The site on this DUF982 domain-containing protein from Rhizobium sp. Root1220 poses a problem of mixed chemistry. Hydrophobic side chains on its helices lie among acids and bases, with a positively charged loop alongside, so a binder has to cover the greasy surface without stranding the charges around it.

The target sequence is: MRWTAPVAIRIGKRSSEFVHGPDEAIFFLEHRWPCNKGAQFEVARRRCVEAINQLEHPETAREAFIAAADEAKVLA

The starting binder is an antibody Fv: VH: EVQLQQSGTVLARPGASVKMSCEASGYTFTKHDIHWVKQRPGQGLEWIGAILPRLNVASYIQKFKGKAKLTAVTSTTSVYMELSSLTNEDSAVYYCTLGQSNGAFAYWGQGTLVTVSA VL: EIVLTQSPVTLSVTPGDSVSLSCRASRDVDNYLHWFQQTSHESPRLLIKYANQRASGIPSRFSGSGSGTDFTLSINSVETEDFGMYFCQQDDEFSYTFGGGTKLEIK

Backbone model:
Amino acid sequence: MRWTAPVAIRIGKRSSEFVHGPDEAIFFLEHRWPCNKGAQFEVARRRCVEAINQLEHPETAREAFIAAADEAKVLA
Amino acid sequence: EVQLQQSGTVLARPGASVKMSCEASGYTFTKHDIHWVKQRPGQGLEWIGAILPRLNVASYIQKFKGKAKLTAVTSTTSVYMELSSLTNEDSAVYYCTLGQSNGAFAYWGQGTLVTVSA
Amino acid sequence: EIVLTQSPVTLSVTPGDSVSLSCRASRDVDNYLHWFQQTSHESPRLLIKYANQRASGIPSRFSGSGSGTDFTLSINSVETEDFGMYFCQQDDEFSYTFGGGTKLEIK
Repeated sequence: MRWTAPVAIRIGKRSSEFVHGPDEAIFFLEHRWPCNKGAQFEVARRRCVEAINQLEHPETAREAFIAAADEAKVLA
Repeated sequence: EVQLQQSGTVLARPGASVKMSCEASGYTFTKHDIHWVKQRPGQGLEWIGAILPRLNVASYIQKFKGKAKLTAVTSTTSVYMELSSLTNEDSAVYYCTLGQSNGAFAYWGQGTLVTVSA
Repeated sequence: EIVLTQSPVTLSVTPGDSVSLSCRASRDVDNYLHWFQQTSHESPRLLIKYANQRASGIPSRFSGSGSGTDFTLSINSVETEDFGMYFCQQDDEFSYTFGGGTKLEIK
């Protein structure tokens, strides 16, 4: 499911990317996220999985993803 | 030893669907994603999408949304790709390849040839 | 989308020659550029990762260089098993674009 507005992130030296929904977000959280993973990272993982499984509103996962991106200093 | 064993050649008619498999071994199946790549005869390589087996969640490039469907079965350490509404443009070799945190595709299946003809 | 342009399209050489293959990205991909070999109808084989790092088991005659938009794969003293297709691939974006390939063939 797509978010009404994408979230822009920049991880490491890679180009900025627009993340369009929880299905895309989970790939960044699982495979590209910085090593210093905090509490907001764990919340974002859970919320994205819940949204994918239709157990949570997609926009709630978007808010959690933004918080995780801010925590990891990857919000663009 | 990491191995990705793909299912055999498929002959299909336009409009049908096909489902092919990629069986993984030699690593912890749930710790890595599986990516799929298309190669038409005499042409280059085209990334289709990837699946996270632990979550059974897939993401696709826009061109393949609605065309390809990826699923994972942890008990058999297998990933499946279903192609629907087949046309001649779907005739290709399809590879599965292992995604790793280092980003590079070091391990590939042997490919599955799909031929769509009337 | 990031476009990778490989040149030349075909390169004809004699075993023992040294060659360079070019890959040019449509925008800066830093060092997120990989090289693959595909011989006959086999699966792609990873040669070089991150522009200049040889993959496990790859002979030292293969080397990579470049960053940003211009990348080079070099093969010193081509051997008979090296003939085939060579592809570059970017992973700067999640889309994983591949180049169109360079065919290395025997003269």

Every structure and effect described here comes from computational prediction, and none has been confirmed by experiment. Numbering runs sequentially along each chain and follows no antibody scheme. Binder residues carry VH or VL, and residues without a prefix are the target's. Each step is compared with the parent, the best design up to that point.

We begin with VH R54K in CDR-H2, and the binder is predicted to grip the target about the same. The arginine forms a salt bridge with E30 but also lies near the like charge of R45. Lysine loses the bridge and keeps that awkward neighbour, and VL D30 slips away from K13. The bridge seems to be worth little here. The parent stays as it is.

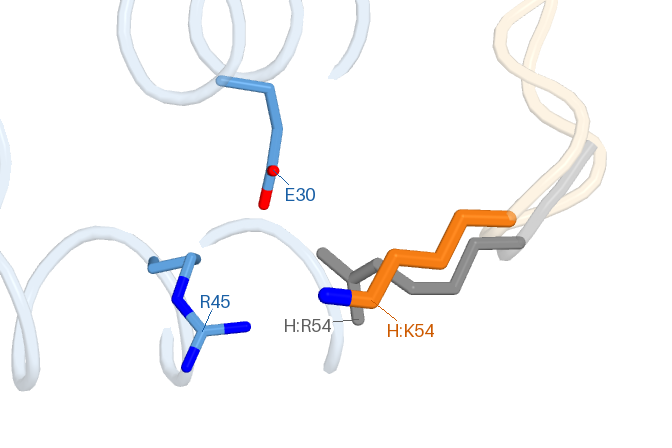
VH R54K is shown with E30 and R45, with the old side chain in gray, the new one in orange and target residues in blue. Here and below, any dashes link polar atoms that lie close in one sampled model; the discussion ignores those that don't recur across predictions.

If the binder is changed next door, by VH L55Y, it is expected to bind more strongly. Leucine rests against I26 and V49. Tyrosine keeps both contacts, extends to E30 and hydrogen bonds to it. A ring tipped with a hydroxyl plausibly suits this border between hydrophobic surface and an acid, since it can serve both. This variant becomes the parent.

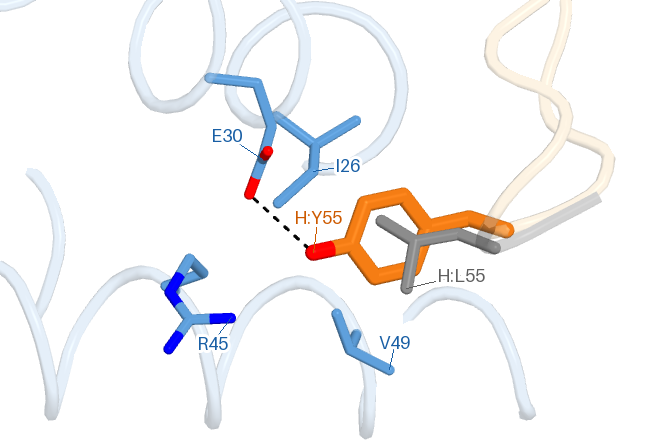
VH L55Y is shown with I26, E30, R45 and V49.

The VH D33E variant, changed in CDR-H1, performs on par with the parent in the prediction. Aspartate lies against H31, and glutamate, one methylene longer, reaches F27 as well. The charge is unchanged and the extra contact brings no evident benefit, so the change is not kept.

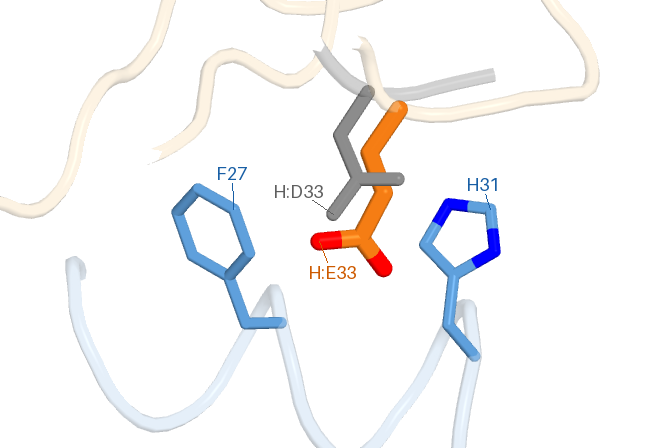
VH D33E is shown with F27 and H31.

With VH D33N and VH L52K together, the modelled grip is far worse. In the parent, the aspartate meets H31, and the leucine, in CDR-H2, covers I26, F27 and H31. The variant cannot be placed reliably on the target, so there are no new contacts to read. Putting a charge on hydrophobic surface is a likely cost, but removing the acid may matter too. Both changes are dropped.

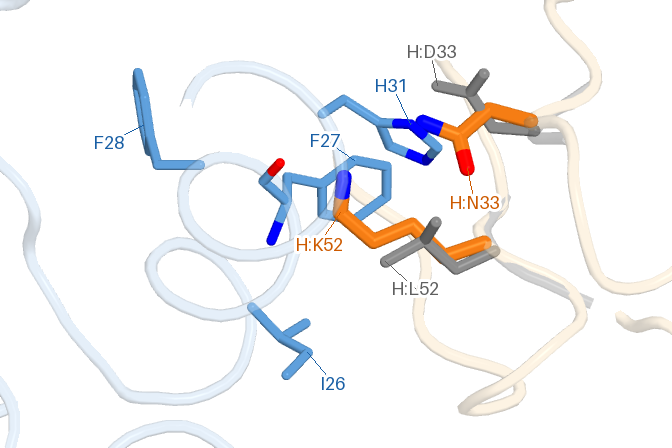
VH L52K and VH D33N are shown with I26, F27, F28 and H31, with the variant laid onto the parent's pose.

If VH D33E is combined with VL Y32F and VL D92V, the binder is predicted to bind more strongly. This time the glutamate adds a salt bridge with R32 to its contacts with F27 and H31. In CDR-L1, phenylalanine lies against K13 and R14 as tyrosine did. In CDR-L3, valine gives up the aspartate's hydrogen bonds to S15, but leans on R14 and pairs with S15 backbone to backbone.

Elsewhere, VL F94 gains contact with R32, while VL D91 loses its salt bridge to that arginine and VH L52 leaves H31. Since VH D33E alone made little difference, the gain probably needs one or both VL changes, though their shares cannot be separated. All three pass into the new parent.

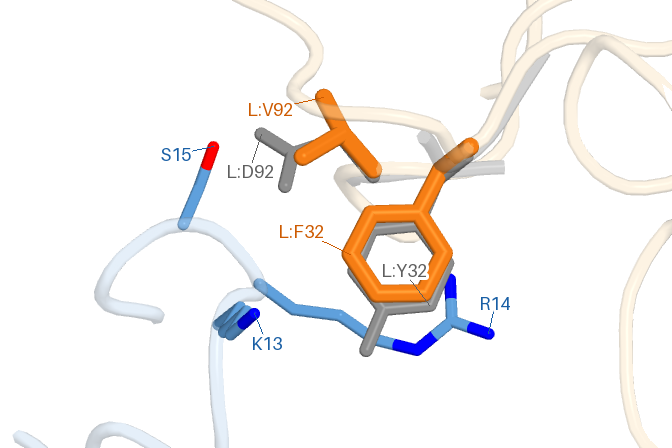
VL D92V and VL Y32F are shown with K13, R14 and S15.

The VH L52F variant performs far worse than the parent in the model. Leucine here touches I26 and F27, and the ring adds E30 and H31, which sounds attractive until we look at the neighbours. VH E33 gains a hydrogen bond to H31 but loses F27 and its salt bridge with R32. VH A50 also loses F27, although VL F94 picks up F28. I read this as a bulky ring displacing better interactions than it makes. Leucine stays.

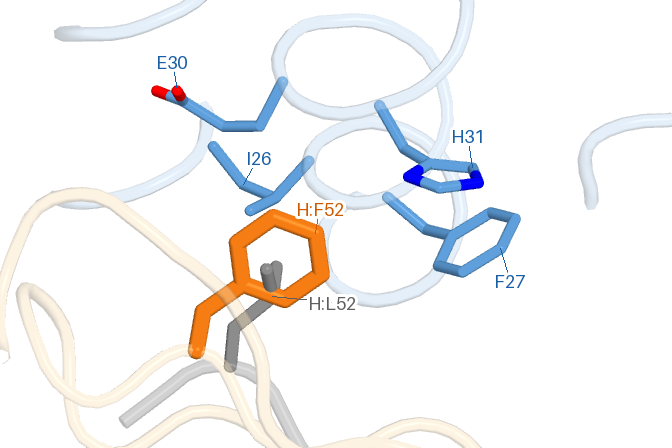
VH L52F is shown with I26, F27, E30 and H31.

With VH Y55F, VH S101V and VL F94P, the predicted grip is far worse. The first change removes the hydroxyl that bonds to E30, and the second alters a CDR-H3 serine that only grazes H31. The third takes away a ring lying against F27 and R32, and proline also lacks the amide hydrogen with which this position could bond to E17. No dependable arrangement of the complex emerges, so the blame cannot be assigned. None is kept.

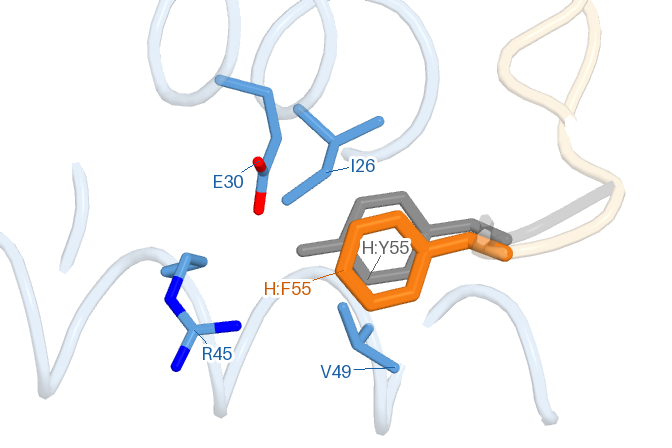
VH Y55F is shown with I26, E30, R45 and V49.

If the parent receives VH I51Y and VH L52K, it is expected to bind far less strongly. The isoleucine hardly reaches F27, so a tyrosine there may act mainly on the shape of CDR-H2. Lysine again replaces the leucine covering I26 and F27, and again the model finds no convincing way to dock the variant. That casts suspicion on the lysine, although it is never tested alone. The parent is unchanged.

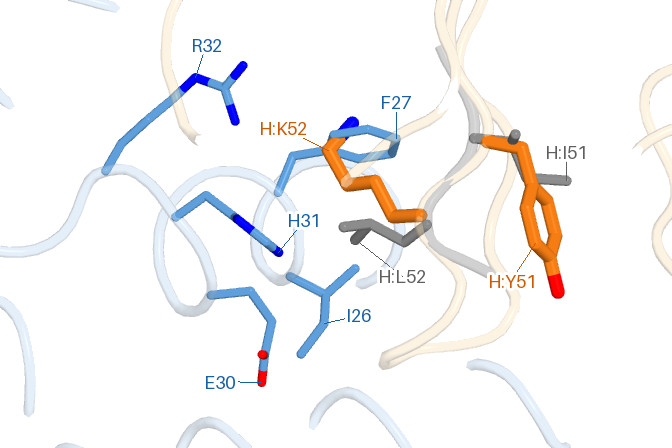
VH L52K and VH I51Y are shown with I26, F27, E30, H31 and R32, with the variant laid onto the parent's pose.

The variant carrying VH K31E and VH Q100E is computed to perform better than the parent. VH position 31, in CDR-H1, only brushes the target's H31 before and after, and VH position 100, in CDR-H3, has no consistent contact either way. Farther off, VL F94 gains F28 and VH A50 loses F27. Direct contacts do not explain the gain. The pair makes the binder more negative, which may suit a site bearing K13, R14 and R32. Both changes are carried forward.

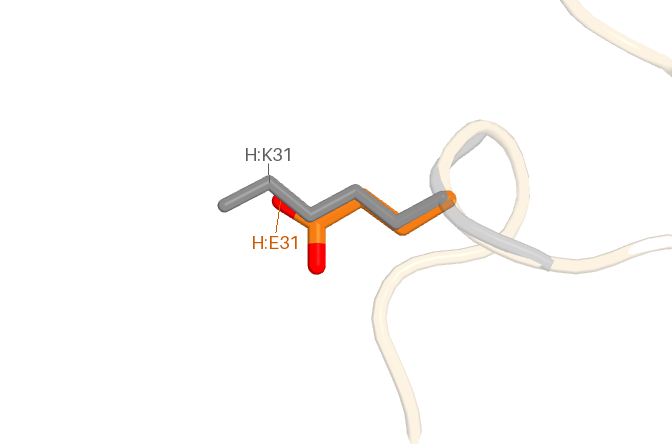
VH K31E is shown, with no target residue close enough to be drawn.

With VH G99L in CDR-H3, the binder is predicted to grip worse. Glycine makes no lasting contact, and leucine only just reaches R32. VH A50 recovers F27, but the hydrogen bond that VH N102 makes to R32 in the parent disappears. The added side chain may disturb the loop that presents this asparagine, and glycine is retained.

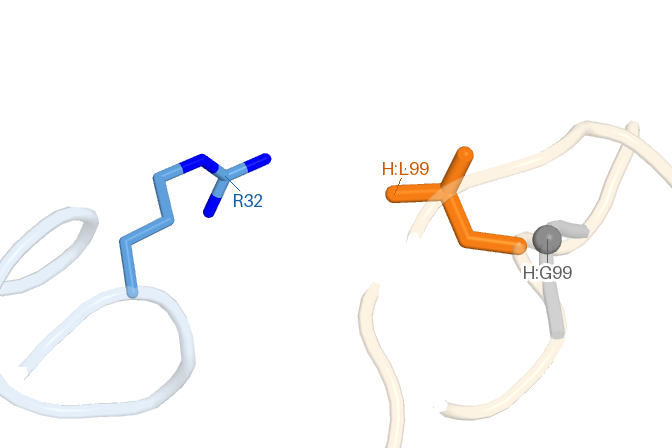
VH G99L is shown with R32.

If VH L52Y, VL D30E and VL Y96A are made together, modelled binding is far weaker. They put a large ring where leucine now meets I26, F27 and E30, lengthen the acid beside K13, and remove the CDR-L3 tyrosine that hydrogen bonds to R32. The variant's position on the target is too uncertain to interpret. Any of the three could contribute, and all are discarded.

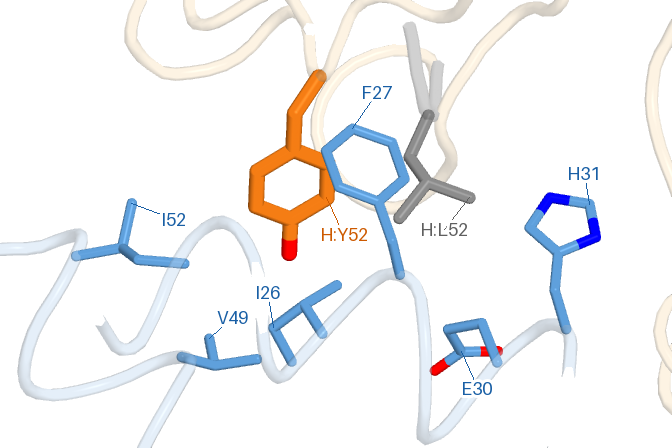
VH L52Y is shown with I26, F27, E30, H31, V49 and I52.

The variant with VH L52F and VH N102Y is predicted to perform far worse than the parent. Phenylalanine again spreads onto H31, while tyrosine lies against R14 and R32 without the asparagine's hydrogen bond to R32. New hydrogen bonds, from VH E31 and VH E33 to H31 and from VL E93 to S15, do not compensate. VH L52F was already very costly alone, so we learn little about the tyrosine. Neither is kept.

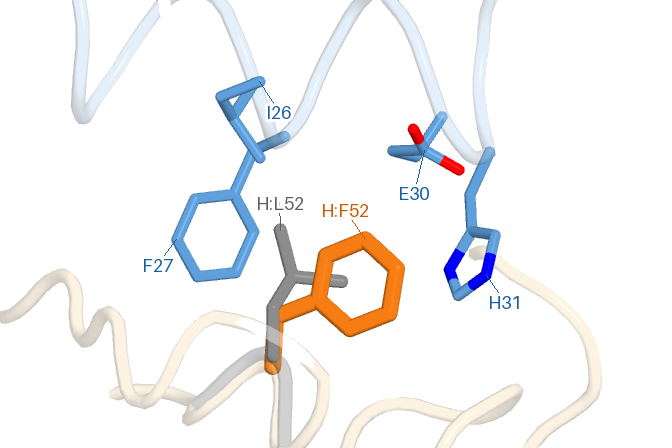
VH L52F is shown with I26, F27, E30 and H31.

With VL Y50F and VL F94L, the computed grip is worse. VL position 50, in CDR-L2, skims R14 with either ring. At VL position 94, leucine preserves the backbone hydrogen bond to E17 and the contact with F28, but loses F27 and R32. VL E93 gains a hydrogen bond to S15. The missing ring is the likelier cause, since an aromatic face suits both phenylalanine and arginine neighbours, but the changes are not separated. The parent stands.

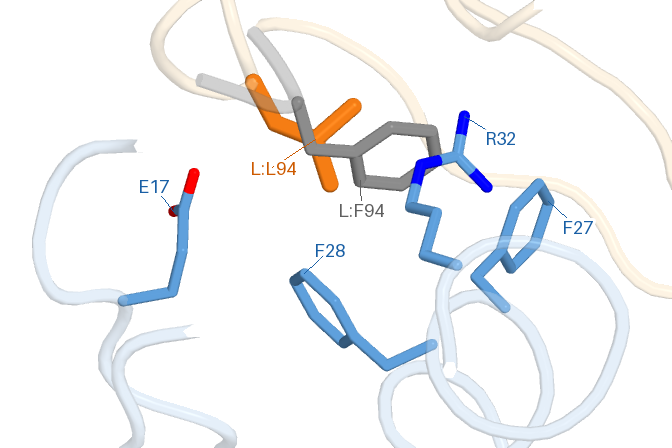
VL F94L is shown with E17, F27, F28 and R32.

If the binder takes VH V57I and VH N102D, it is expected to bind far less strongly. In CDR-H2, isoleucine meets D23 and I52 just as valine does. Aspartate might seem a natural partner for R32, yet it makes no stable contact with the target, whereas asparagine both touched that arginine and hydrogen bonded to it. Repulsion from nearby binder acids is one possibility, and the isoleucine cannot be cleared. Both are dropped.

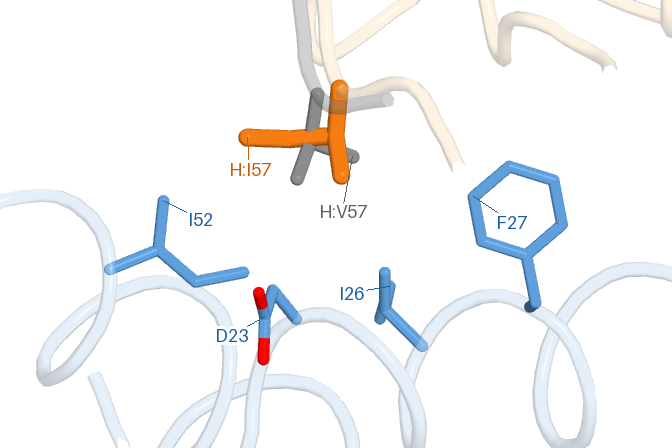
VH V57I is shown with D23, I26, F27 and I52.

The variant with VH L52R and VL R27H performs far worse than the parent in the prediction, and no trustworthy complex is obtained. The CDR-L1 arginine had only a glancing contact with S15, while the leucine covered I26, F27 and E30. A long, charged side chain on that largely hydrophobic patch is the more plausible culprit, even with E30 nearby. Neither change is carried forward.

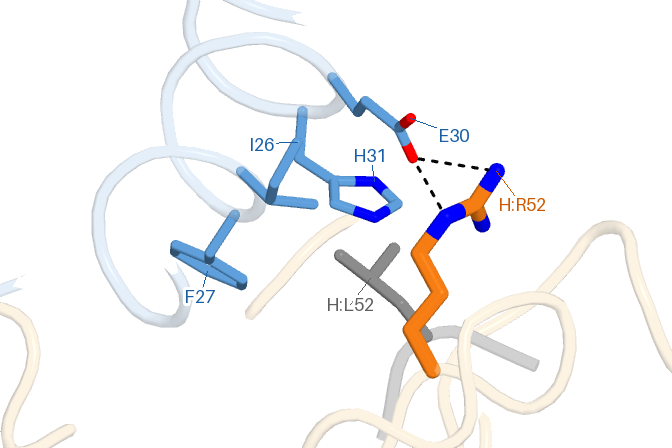
VH L52R is shown with I26, F27, E30 and H31.

With VH A104T in CDR-H3, the binder is modelled to grip about the same. Neither alanine nor threonine makes a persistent contact with the target, so the position appears to have room for a slightly larger, polar side chain without profiting from it. The parent keeps its alanine.

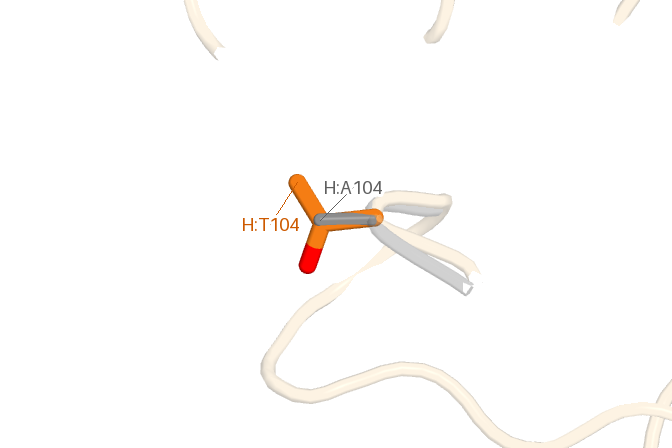
VH A104T is shown, with no target residue close enough to be drawn.

If the parent is changed by VL D30H in CDR-L1, it is predicted to bind less strongly. Aspartate sits against K13, and histidine keeps that contact and adds a hydrogen bond to the lysine's backbone. Losing a negative charge beside the basic loop may outweigh the new bond. The aspartate remains.

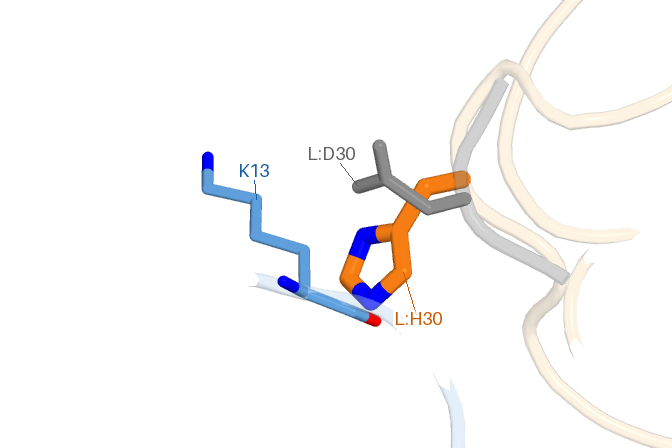
VL D30H is shown with K13.

The VL D30E variant is computed to perform far worse than the parent. Glutamate keeps both the charge and the contact with K13, so charge alone cannot account for the preference at this position. Elsewhere, VL F94 loses F28 and VH A50 regains F27, shifts that hardly explain so large a drop. With both replacements doing worse, the short length of aspartate may matter as well as its charge. This change is also set aside.

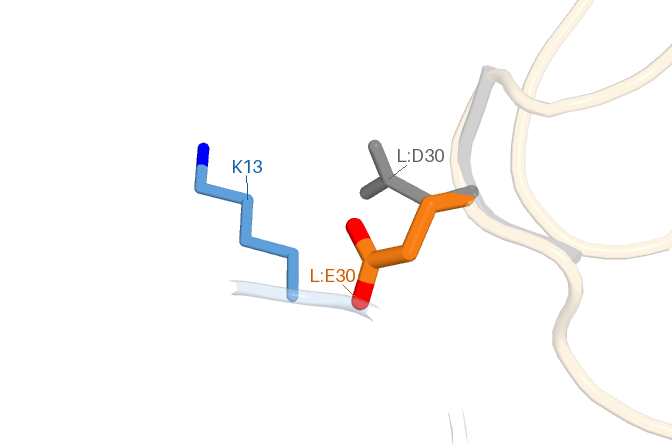
VL D30E is shown with K13.

The best design overall is the parent we now hold, carrying VH K31E, VH D33E, VH L55Y, VH Q100E, VL Y32F and VL D92V. It is predicted to bind far better than the starting Fv, and its interface is modelled with confidence.

Its sequence is: VH: EVQLQQSGTVLARPGASVKMSCEASGYTFTEHEIHWVKQRPGQGLEWIGAILPRYNVASYIQKFKGKAKLTAVTSTTSVYMELSSLTNEDSAVYYCTLGESNGAFAYWGQGTLVTVSA VL: EIVLTQSPVTLSVTPGDSVSLSCRASRDVDNFLHWFQQTSHESPRLLIKYANQRASGIPSRFSGSGSGTDFTLSINSVETEDFGMYFCQQDVEFSYTFGGGTKLEIK

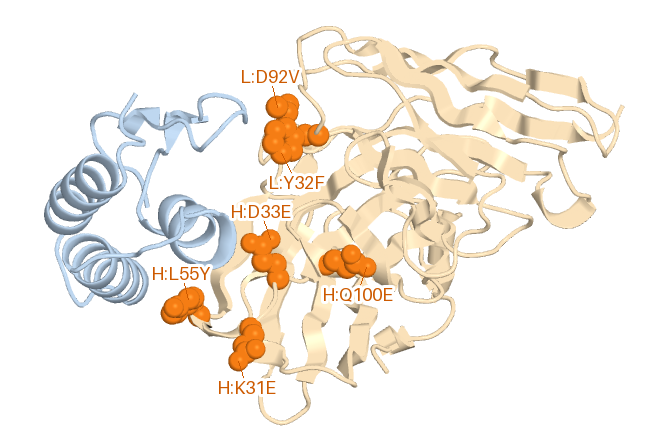
The whole final complex is shown with the target in pale blue, the binder in pale orange and the side chains that differ from the start as orange spheres.

On the helical face, the predictions favor closely fitted hydrophobic side chains. Leucine at VH 52 covers I26 and F27, and every variant with an aromatic or basic residue there does far worse, though only phenylalanine is tested alone. Tyrosine at VH 55 gives the clearest single gain, covering I26 and V49 while bonding to E30. VH V57 and VH S59 complete this surface against I52 and F27.

Around R32, they favor a set of complementary partners: glutamate at VH 33 for a salt bridge, asparagine at VH 102 and tyrosine at VL 96 for hydrogen bonds, and phenylalanine at VL 94, which also reaches F27 and F28. Glycine at VH 99 appears to help preserve this arrangement. Along the basic loop, the preferred design has aspartate at VL 30 beside K13, aspartate at VL 91 bridging to R14, and nonpolar side chains at VL 32 and VL 92, with backbone hydrogen bonds to R14, S15 and E17.

Added negative charge at the rim, at VH 31 and VH 100 together, is also favored, but an acid is not automatically welcome beside a target base. The predictions argue against bulk or positive charge at VH 52, a large side chain at VH 99, histidine or glutamate at VL 30, and trading the interactions around R32 for extra contact elsewhere.